# A Nanobody Against a Plasmid Stabilization Protein

The target is a plasmid stabilization protein from Lachnospiraceae, and the binder is a nanobody. Residues are numbered sequentially along each chain.

Target sequence: MEIVYSKQAVKDLKSIQKQEAIKIMEQIAKLPLGDVKALQGSEGQRYRLRVGRYRALFYYLENDIIIYKVAPRSKIYKGDYL

Starting nanobody, the first template: QVQLVESGGGLVQAGGSLRLSCAASRRDDDLNVMAWFRQAPGKEREFVAKIEAVGDSTTYGDSVKGRFTISRDNAEYLVYLQMDSLKPEDTAVYYCAARTFITASVRPETYEYWGQGTQVTVSS

Backbone model:
Amino acid sequence: MEIVYSKQAVKDLKSIQKQEAIKIMEQIAKLPLGDVKALQGSEGQRYRLRVGRYRALFYYLENDIIIYKVAPRSKIYKGDYL
Amino acid sequence: QVQLVESGGGLVQAGGSLRLSCAASRRDDDLNVMAWFRQAPGKEREFVAKIEAVGDSTTYGDSVKGRFTISRDNAEYLVYLQMDSLKPEDTAVYYCAARTFITASVRPETYEYWGQGTQVTVSS
């Protein structure tokens, strides 16, 4: 199992204060453990990991975890997982 | 199109040092992993080192740990490989590589862009 950060997810992390971004990545490294919820949508099964005020959105591709967005809760929209 | 250009290769005596540089042909903040590979004659391309944009995390191949150091100058889109305590076994063509996504994999197939290589020869 590999954890893969997409180009956009890396861009998201670079916009976050460095200390917070490192903490988020440390929690992502523990996946599938952590505060995980399944998200309801029409695009393959999507999930979110909660890290404080941040959410990391991900899905499974074969046996890998693909992180595709990292944002505050207030900036997570249904378009991100439909 | 991104082009990667290596420089700094050459001939050096065993125990010596050499510094390789890799420059991107354009400024592109989306090259989130930069790496060095090497290929000796008759051998497969071997992972040497990588550096990731977030947190400046570095990873080294077992054969070079403690002797080689990868570093990055993001303002100049430059990546360096400082090679110390060189051995004849380090003789190879050294390639710079890059990709836009972050993962733990060190497989050459995960890299999107490649330089043409620079020869390093370590004489005994």
């Amino acid at each position: 199992m590999e954890i893969v950060y997409s180009k956009q997810a890396v861009k998201d992390l670079k916009s976050i204060q460095k200390q917070e971004a490192i903490k988020i990545m440390e929690q992502i490294a523990k996946l599938p453990l952590g505060d995980v919820k399944a998200l309801q949508g029409s695009e393959g099964q999507r999930y979110r990991l909660r890290v404080g005020r941040y959410r990391a959105l991900f899905y499974y591709l074969e046996n890998d975890i693909i992180i595709y967005k990292v944002a505050p809760r207030s900036k997570i929209y249904k378009g991100d997982y439909l | 199109q991104v082009q990667l250009v290596e420089s700094g290769g050459g001939l050096v005596q065993a125990g010596g040092s050499l510094r390789l540089s890799c420059a991107a042909s354009r400024r592109d903040d989306d090259l989130n992993v930069m790496a060095w590979f090497r290929q000796a004659p008759g051998k497969e391309r071997e992972f040497v080192a990588k550096i990731e944009a977030v947190g400046d995390s570095t990873t080294y191949g077992d054969s070079v740990k403690g002797r080689f150091t990868i570093s990055r100058d993001n303002a100049e889109y430059l990546v360096y490989l400082q090679m110390d305590s060189l051995k004849p076994e380090d003789t190879a063509v050294y390639y710079c590589a890059a990709r836009t996504f972050i993962t733990a994999s060190v497989r050459p197939e995960t890299y999107e862009y490649w330089g043409q290589g620079t020869q390093v020869t370590v004489s005994s």

Structures and outcomes alike are computed: each verdict rests on how a structure prediction model rates the interface, not on a laboratory assay.

## CDR2 at the helices, CDR3 at the strand

Q: Step 1 makes two swaps together, S57F/T103S. In CDR2, S57 has no lasting contact with the target. In CDR3, the T103 side chain hydrogen-bonds to target E2 and to the backbone of target I3, and also packs against target V4. What does the pair do?

A: The pair ranks far better than the starting design and becomes the new template. F57 now rests on target I22, a nonpolar match. S103 keeps the bond to E2, loses the one to I3, and packs against E2 and V4. Nearby, binder D56 forms a salt bridge with target K18. The swaps arrive together, so neither can be credited alone.

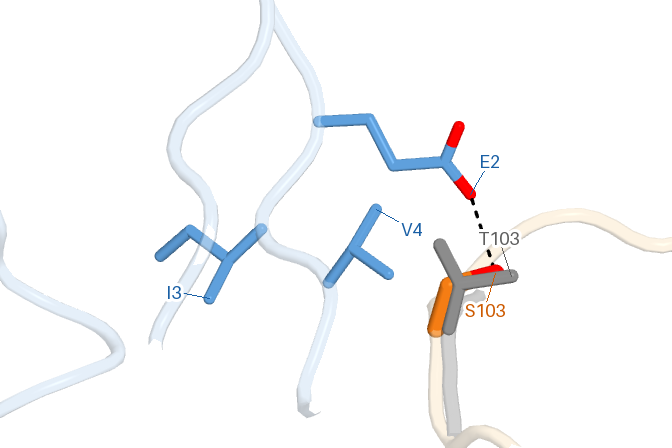
Close-up of T103S near target E2, I3 and V4, with the old side chain gray, the new one orange and the target's residues blue. These views use one predicted model apiece and draw its polar contacts as dashes; only those that persist from model to model count as bonds in the text.

Q: Step 2 tries F101Y in CDR3. F101 lies against target V4 in the strand. Does a ring with an added hydroxyl serve as well?

A: The modelled interface deteriorates badly, and the template stays. The model finds no dependable placement for Y101. Aromaticity is kept, so the likely problem is the polar hydroxyl, which suits a nonpolar neighbor like V4 poorly.

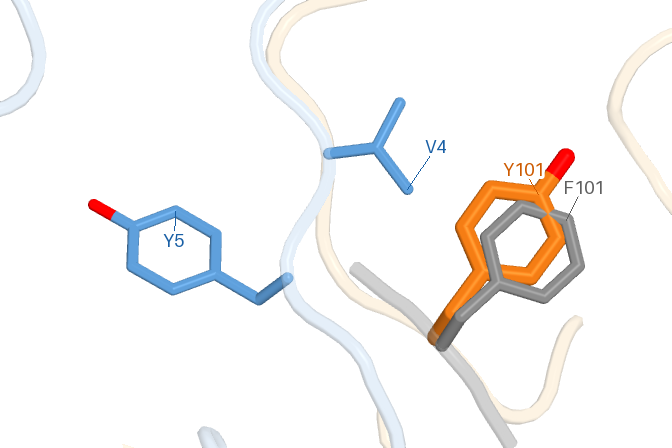
Close-up of F101Y, with target V4 and Y5 drawn.

Q: Step 3 tries D56F in CDR2, where D56 holds its salt bridge with target K18. Can an aromatic side chain take over?

A: It ranks worse, so D56 remains. F56 still lies against K18, but the salt bridge is gone. Presumably an uncharged ring cannot make up for losing an acid opposite a lysine.

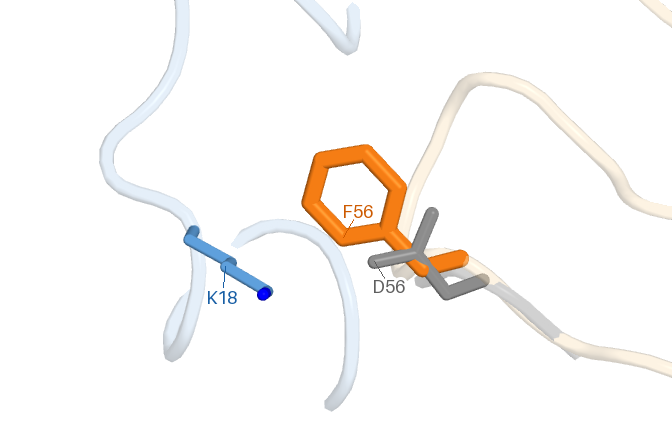
Close-up of D56F, with target K18 drawn.

Q: Step 4 joins D30E in CDR1 with S103N in CDR3. D30 packs against target K7 and forms a salt bridge with it; S103 hydrogen-bonds to target E2 and packs against E2 and V4. Do these two conservative changes hold up?

A: The pair is predicted to destabilize the complex strongly and is dropped. E30 retains both of its contacts with K7. N103 keeps its bond to E2 and its packing on V4, but no longer packs on E2. N is bulkier than S, which may disturb the fit there, though the step cannot separate the two swaps.

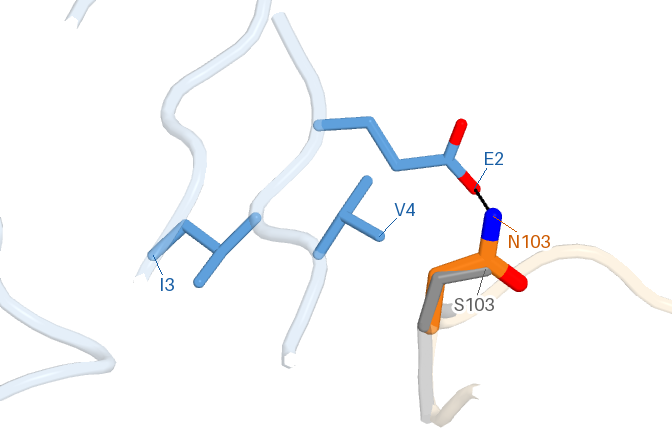
Close-up of S103N, with target E2, I3 and V4 drawn.

Q: Step 5 returns to CDR3 with F101L. F101 still sits against target V4. Is a nonpolar side chain without a ring enough?

A: No: a large predicted loss, and the template is unchanged. L101 has no trustworthy placement in the model. L is nonpolar too, so the missing aromatic ring is the likelier cause.

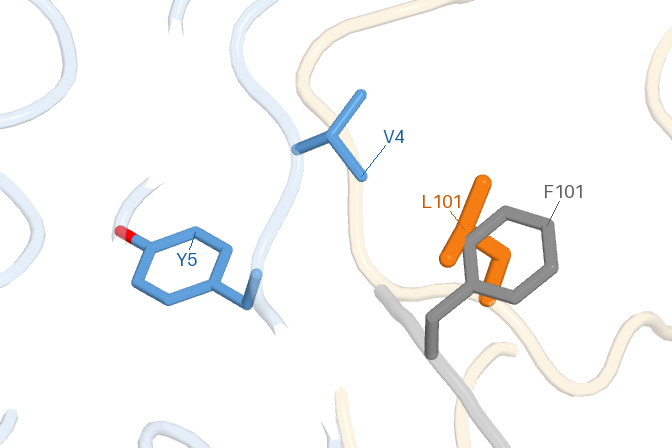
Close-up of F101L, with target V4 and Y5 drawn.

Q: Step 6 tries V54W in CDR2. V54 packs against target L13 and M25, two helix residues. Does a bigger nonpolar surface help?

A: The predicted effect is strongly negative, and V54 stays. W54 cannot be placed with confidence. Its much greater bulk probably does not fit where V does.

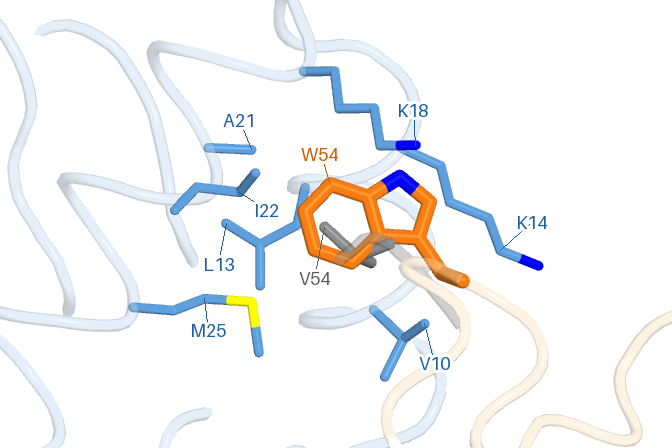
Close-up of V54W, with target V10, L13, K14, K18, A21, I22 and M25 drawn.

## CDR1 and CDR3 positions without direct contacts

Q: Step 7 tries D28T in CDR1, where D28 has no lasting contact with the target. What follows from replacing an acid with a neutral polar residue?

A: The swap ranks better and enters the template. T28 makes no lasting contact either, so the contacts offer no explanation for the gain.

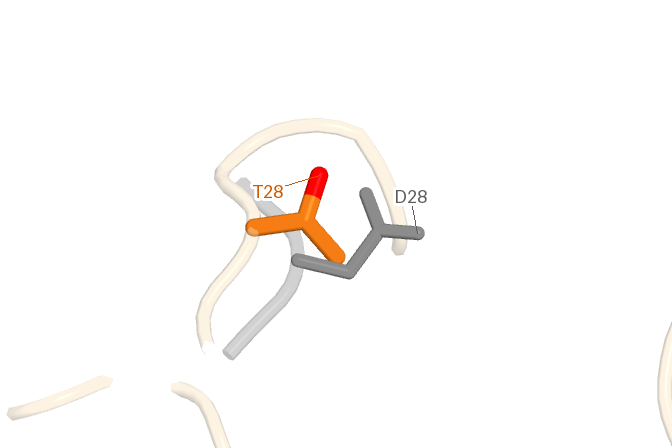
Close-up of D28T, where no target residue is close enough to be drawn.

Q: Step 8 tries V33T, also in CDR1. V33 has no steady partner on the target. Is a side chain of similar size but greater polarity tolerated?

A: The modelled interface deteriorates sharply, so the template keeps V33. The model gives T33 no reliable position. The added polarity may upset the binder's own packing, but no target contact shows why.

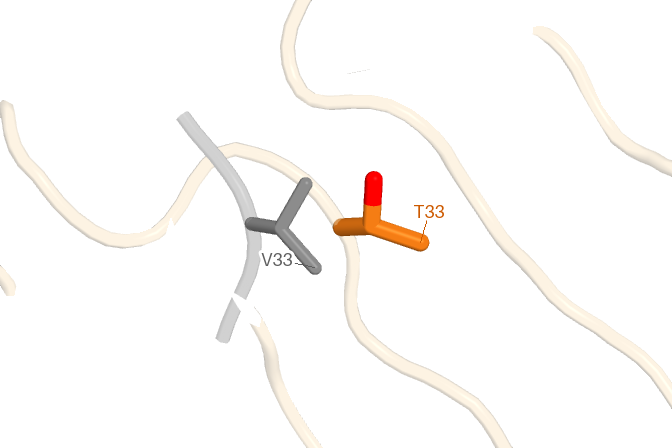
Close-up of V33T, where no target residue is close enough to be drawn.

Q: Step 9 tries E109S in CDR3. E109 does not steadily touch the target. Does its charge matter?

A: By prediction it does: the swap ranks far worse and is set aside. S109 cannot be placed confidently. The change removes a negative charge and shortens the side chain, yet the contacts do not reveal which matters.

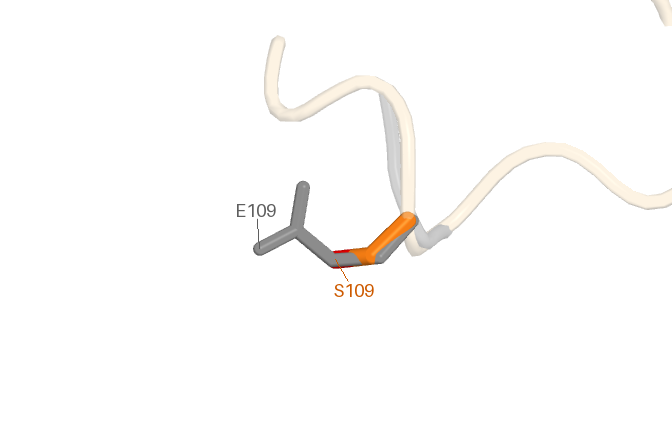
Close-up of E109S, laid onto the earlier design's pose, where no target residue is close enough to be drawn.

Q: Step 10 tries Y111F in CDR3. Y111 has no lasting target contact. What does removing its hydroxyl do?

A: This is a predicted gain, and the template takes F111. The new residue does not steadily touch the target either. The benefit may arise within the binder, but the contacts leave it unexplained.

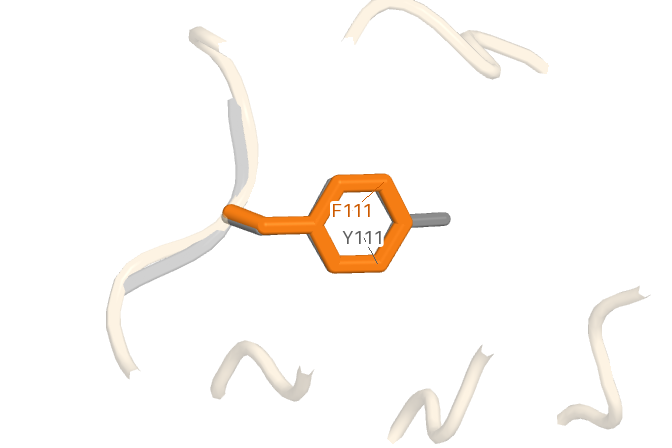
Close-up of Y111F, where no target residue is close enough to be drawn.

Q: Step 11 tries E112K, next door in CDR3. E112 lacks a steady target contact. Does reversing its charge matter?

A: It ranks worse, and E112 stays. K112 makes no lasting contact. Elsewhere, binder F57 now packs against target I22, which it does not steadily do in this template, but that does not rescue the ranking. The contacts do not explain the loss.

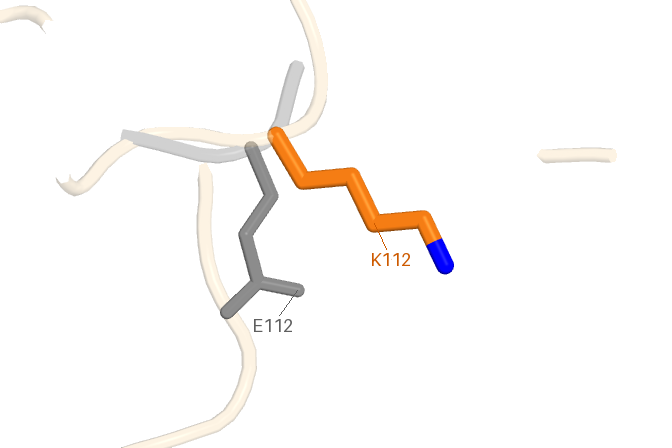
Close-up of E112K, where no target residue is close enough to be drawn.

## CDR3 beside K7, CDR2 beside L13 and M25

Q: Step 12 tries T100D in CDR3. T100 packs against target K7. What happens when an acid sits beside this lysine?

A: The swap is predicted to stabilize the complex and joins the template. D100 still packs on K7, and binder F57 settles against target I22. In exchange, D29 loses its backbone hydrogen bond to target K14, and D30 its packing on K7. Opposite charges at D100 and K7 plausibly help, although no salt bridge between them appears.

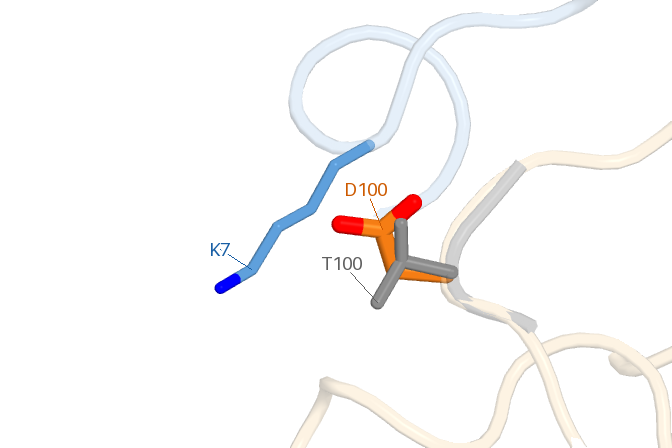
Close-up of T100D, with target K7 drawn.

Q: Step 13 tries V54P in CDR2. V54 is still packed against target L13 and M25. Does another compact, nonpolar residue work?

A: It ranks far worse, leaving V54 in place. P54 has no dependable placement. Since P is nonpolar as well, polarity is not the issue; its rigid ring, which restricts the backbone, is a possible cause.

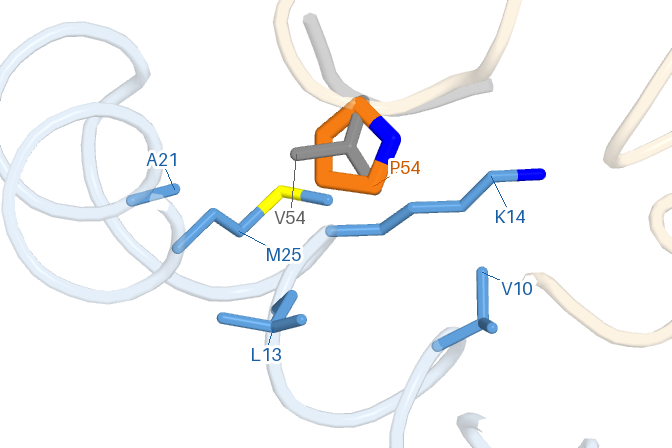
Close-up of V54P, with target V10, L13, K14, A21 and M25 drawn.

## The strand-facing residues and their neighbors

Q: Step 14 tries F101A in CDR3, trimming the ring that packs against target V4. How much does that side chain contribute?

A: A great deal, by prediction: the loss is large and the swap is rejected. A101 has no lasting target contact. A is nonpolar but small, so it probably cannot reach what F covers.

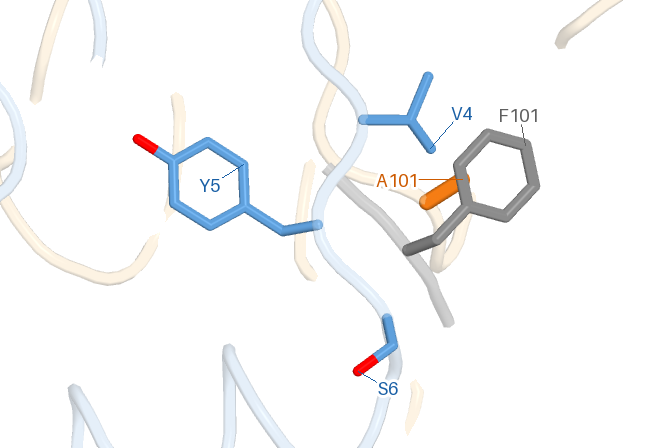
Close-up of F101A, with target V4, Y5 and S6 drawn.

Q: Step 15 joins F101L with S105K, both in CDR3. F101 packs on target V4, while the backbone of S105 hydrogen-bonds to target E2. Does the added lysine change the picture for L101?

A: The predicted effect is strongly negative, and neither swap is kept. Neither new residue can be placed reliably. F101L also did badly alone in step 5, so losing the ring may be enough, but this pair does not show what K105 contributes.

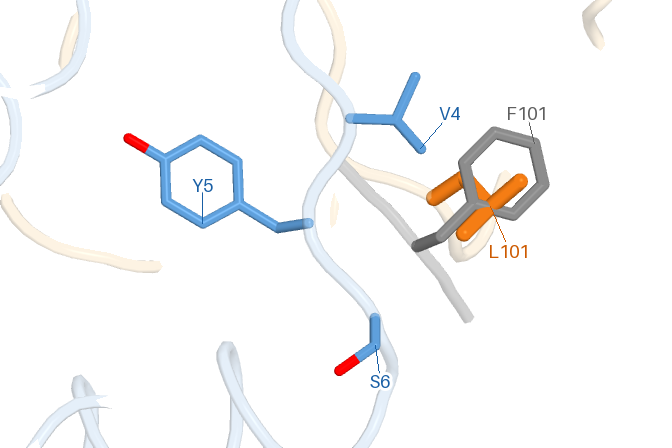
Close-up of F101L, from the step that also carries S105K, with target V4, Y5 and S6 drawn.

Q: Step 16 tries N32W in CDR1. N32 packs against target V10 and hydrogen-bonds to target K14. Can a large aromatic residue replace it?

A: The modelled interface deteriorates greatly, and the template holds. W32 has no confident position. It is much larger and less polar than N, a poor substitute for a residue that also bonds to K14.

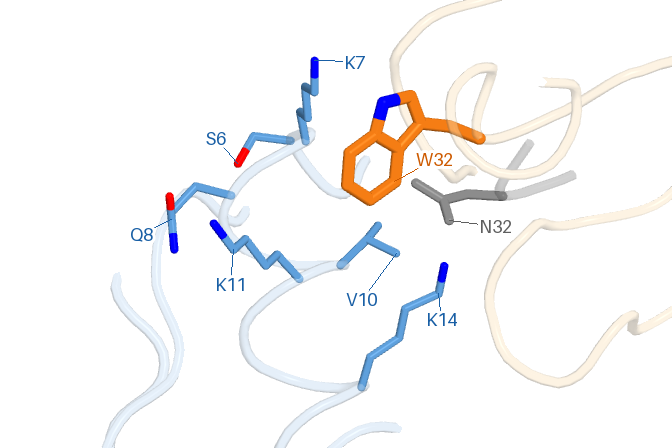
Close-up of N32W, with target S6, K7, Q8, V10, K11 and K14 drawn.

Q: Step 17 tries I102V in CDR3. I102 shares a backbone-to-backbone hydrogen bond with target Y5 and packs against Y5 and V10. Does a slightly smaller side chain matter?

A: It ranks far worse, so I102 stays. V102 keeps all those contacts, and D29's backbone bond to target K14 and D30's packing on K7 even return. V may fill the space less well, but the contacts do not account for so large a loss.

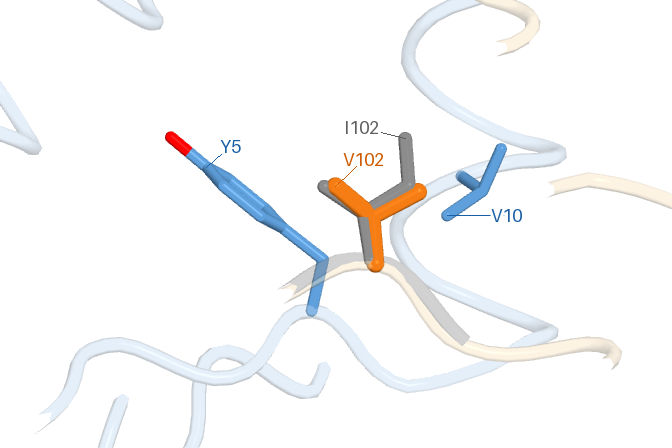
Close-up of I102V, with target Y5 and V10 drawn.

Q: Step 18 tries S105K on its own. The S105 backbone hydrogen-bonds to target E2. What does a long, positive side chain do here?

A: The ranking is about level, so the template does not change. K105 gives up the backbone bond but packs on E2 and forms a salt bridge with target D64. Gain and loss may roughly cancel. This also points to F101L as the main source of the loss in step 15.

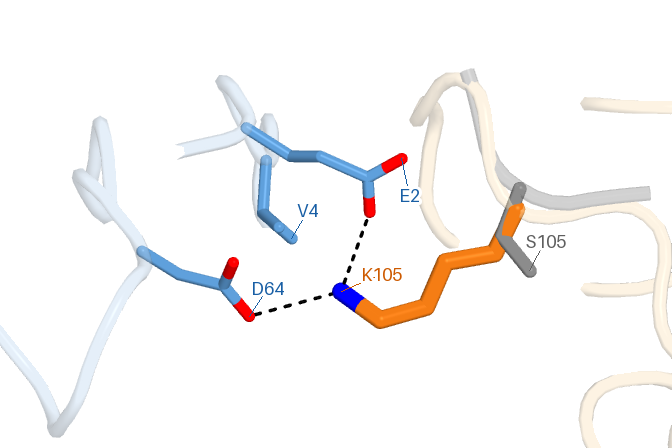
Close-up of S105K, with target E2, V4 and D64 drawn.

Q: Step 19 tries A53K in CDR2. A53 makes only slight contact with target V10 and K14. Is there room for a lysine?

A: The swap is predicted to destabilize the complex strongly, and A53 remains. K53 brings a positive charge close to K14, so repulsion is the likely reason.

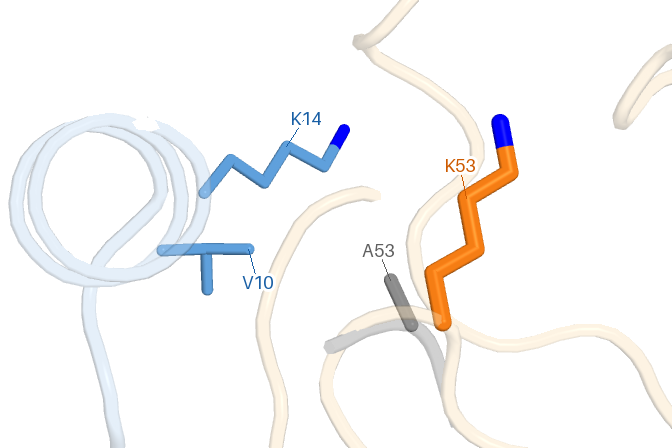
Close-up of A53K, with target V10 and K14 drawn.

## The resulting design

The overall best is the template from step 12, carrying S57F/T103S/D28T/Y111F/T100D. It ranks far better than the starting design, and its modelled interface is confident.

Final nanobody: QVQLVESGGGLVQAGGSLRLSCAASRRTDDLNVMAWFRQAPGKEREFVAKIEAVGDFTTYGDSVKGRFTISRDNAEYLVYLQMDSLKPEDTAVYYCAARDFISASVRPETFEYWGQGTQVTVSS

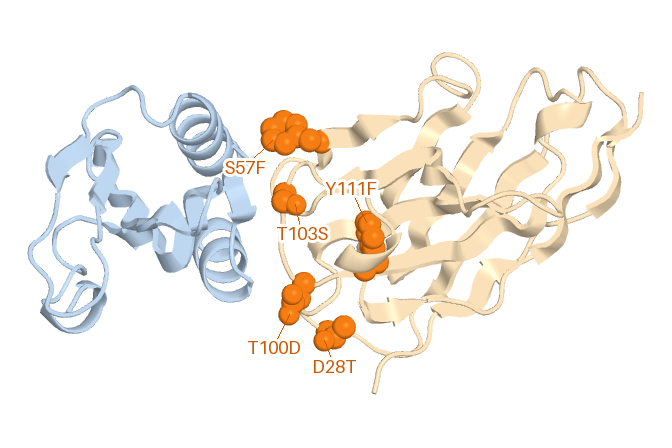
The whole final complex, with the target pale blue, the binder pale orange and the side chains that differ from the start as orange spheres.

## What this target wants from a binder

Along the target's strand, the predictions favor F at 101: Y, L and A all rank far worse, so the site seems to need a full-sized, nonpolar aromatic ring. They also favor I at 102, where even V loses heavily. A small S at 103 bonds to E2, but its benefit was never tested apart from S57F, nor the harm of N apart from D30E. Position 105 accepts S or K.

Toward the helices, the predictions favor V at 54, with neither the bulk of W nor the rigidity of P, and N at 32 rather than W. F57 offers a nonpolar partner to I22 and M25, with the same doubt about credit. The target's lysines call for acids: D56 pairs with K18, D30 with K7, and D100 sits beside K7. A positive charge near K14 is best avoided.

Positions without direct contact matter too. The predictions favor T28 and F111 and argue against the changes tried at V33, E109 and E112, for reasons the contacts do not show.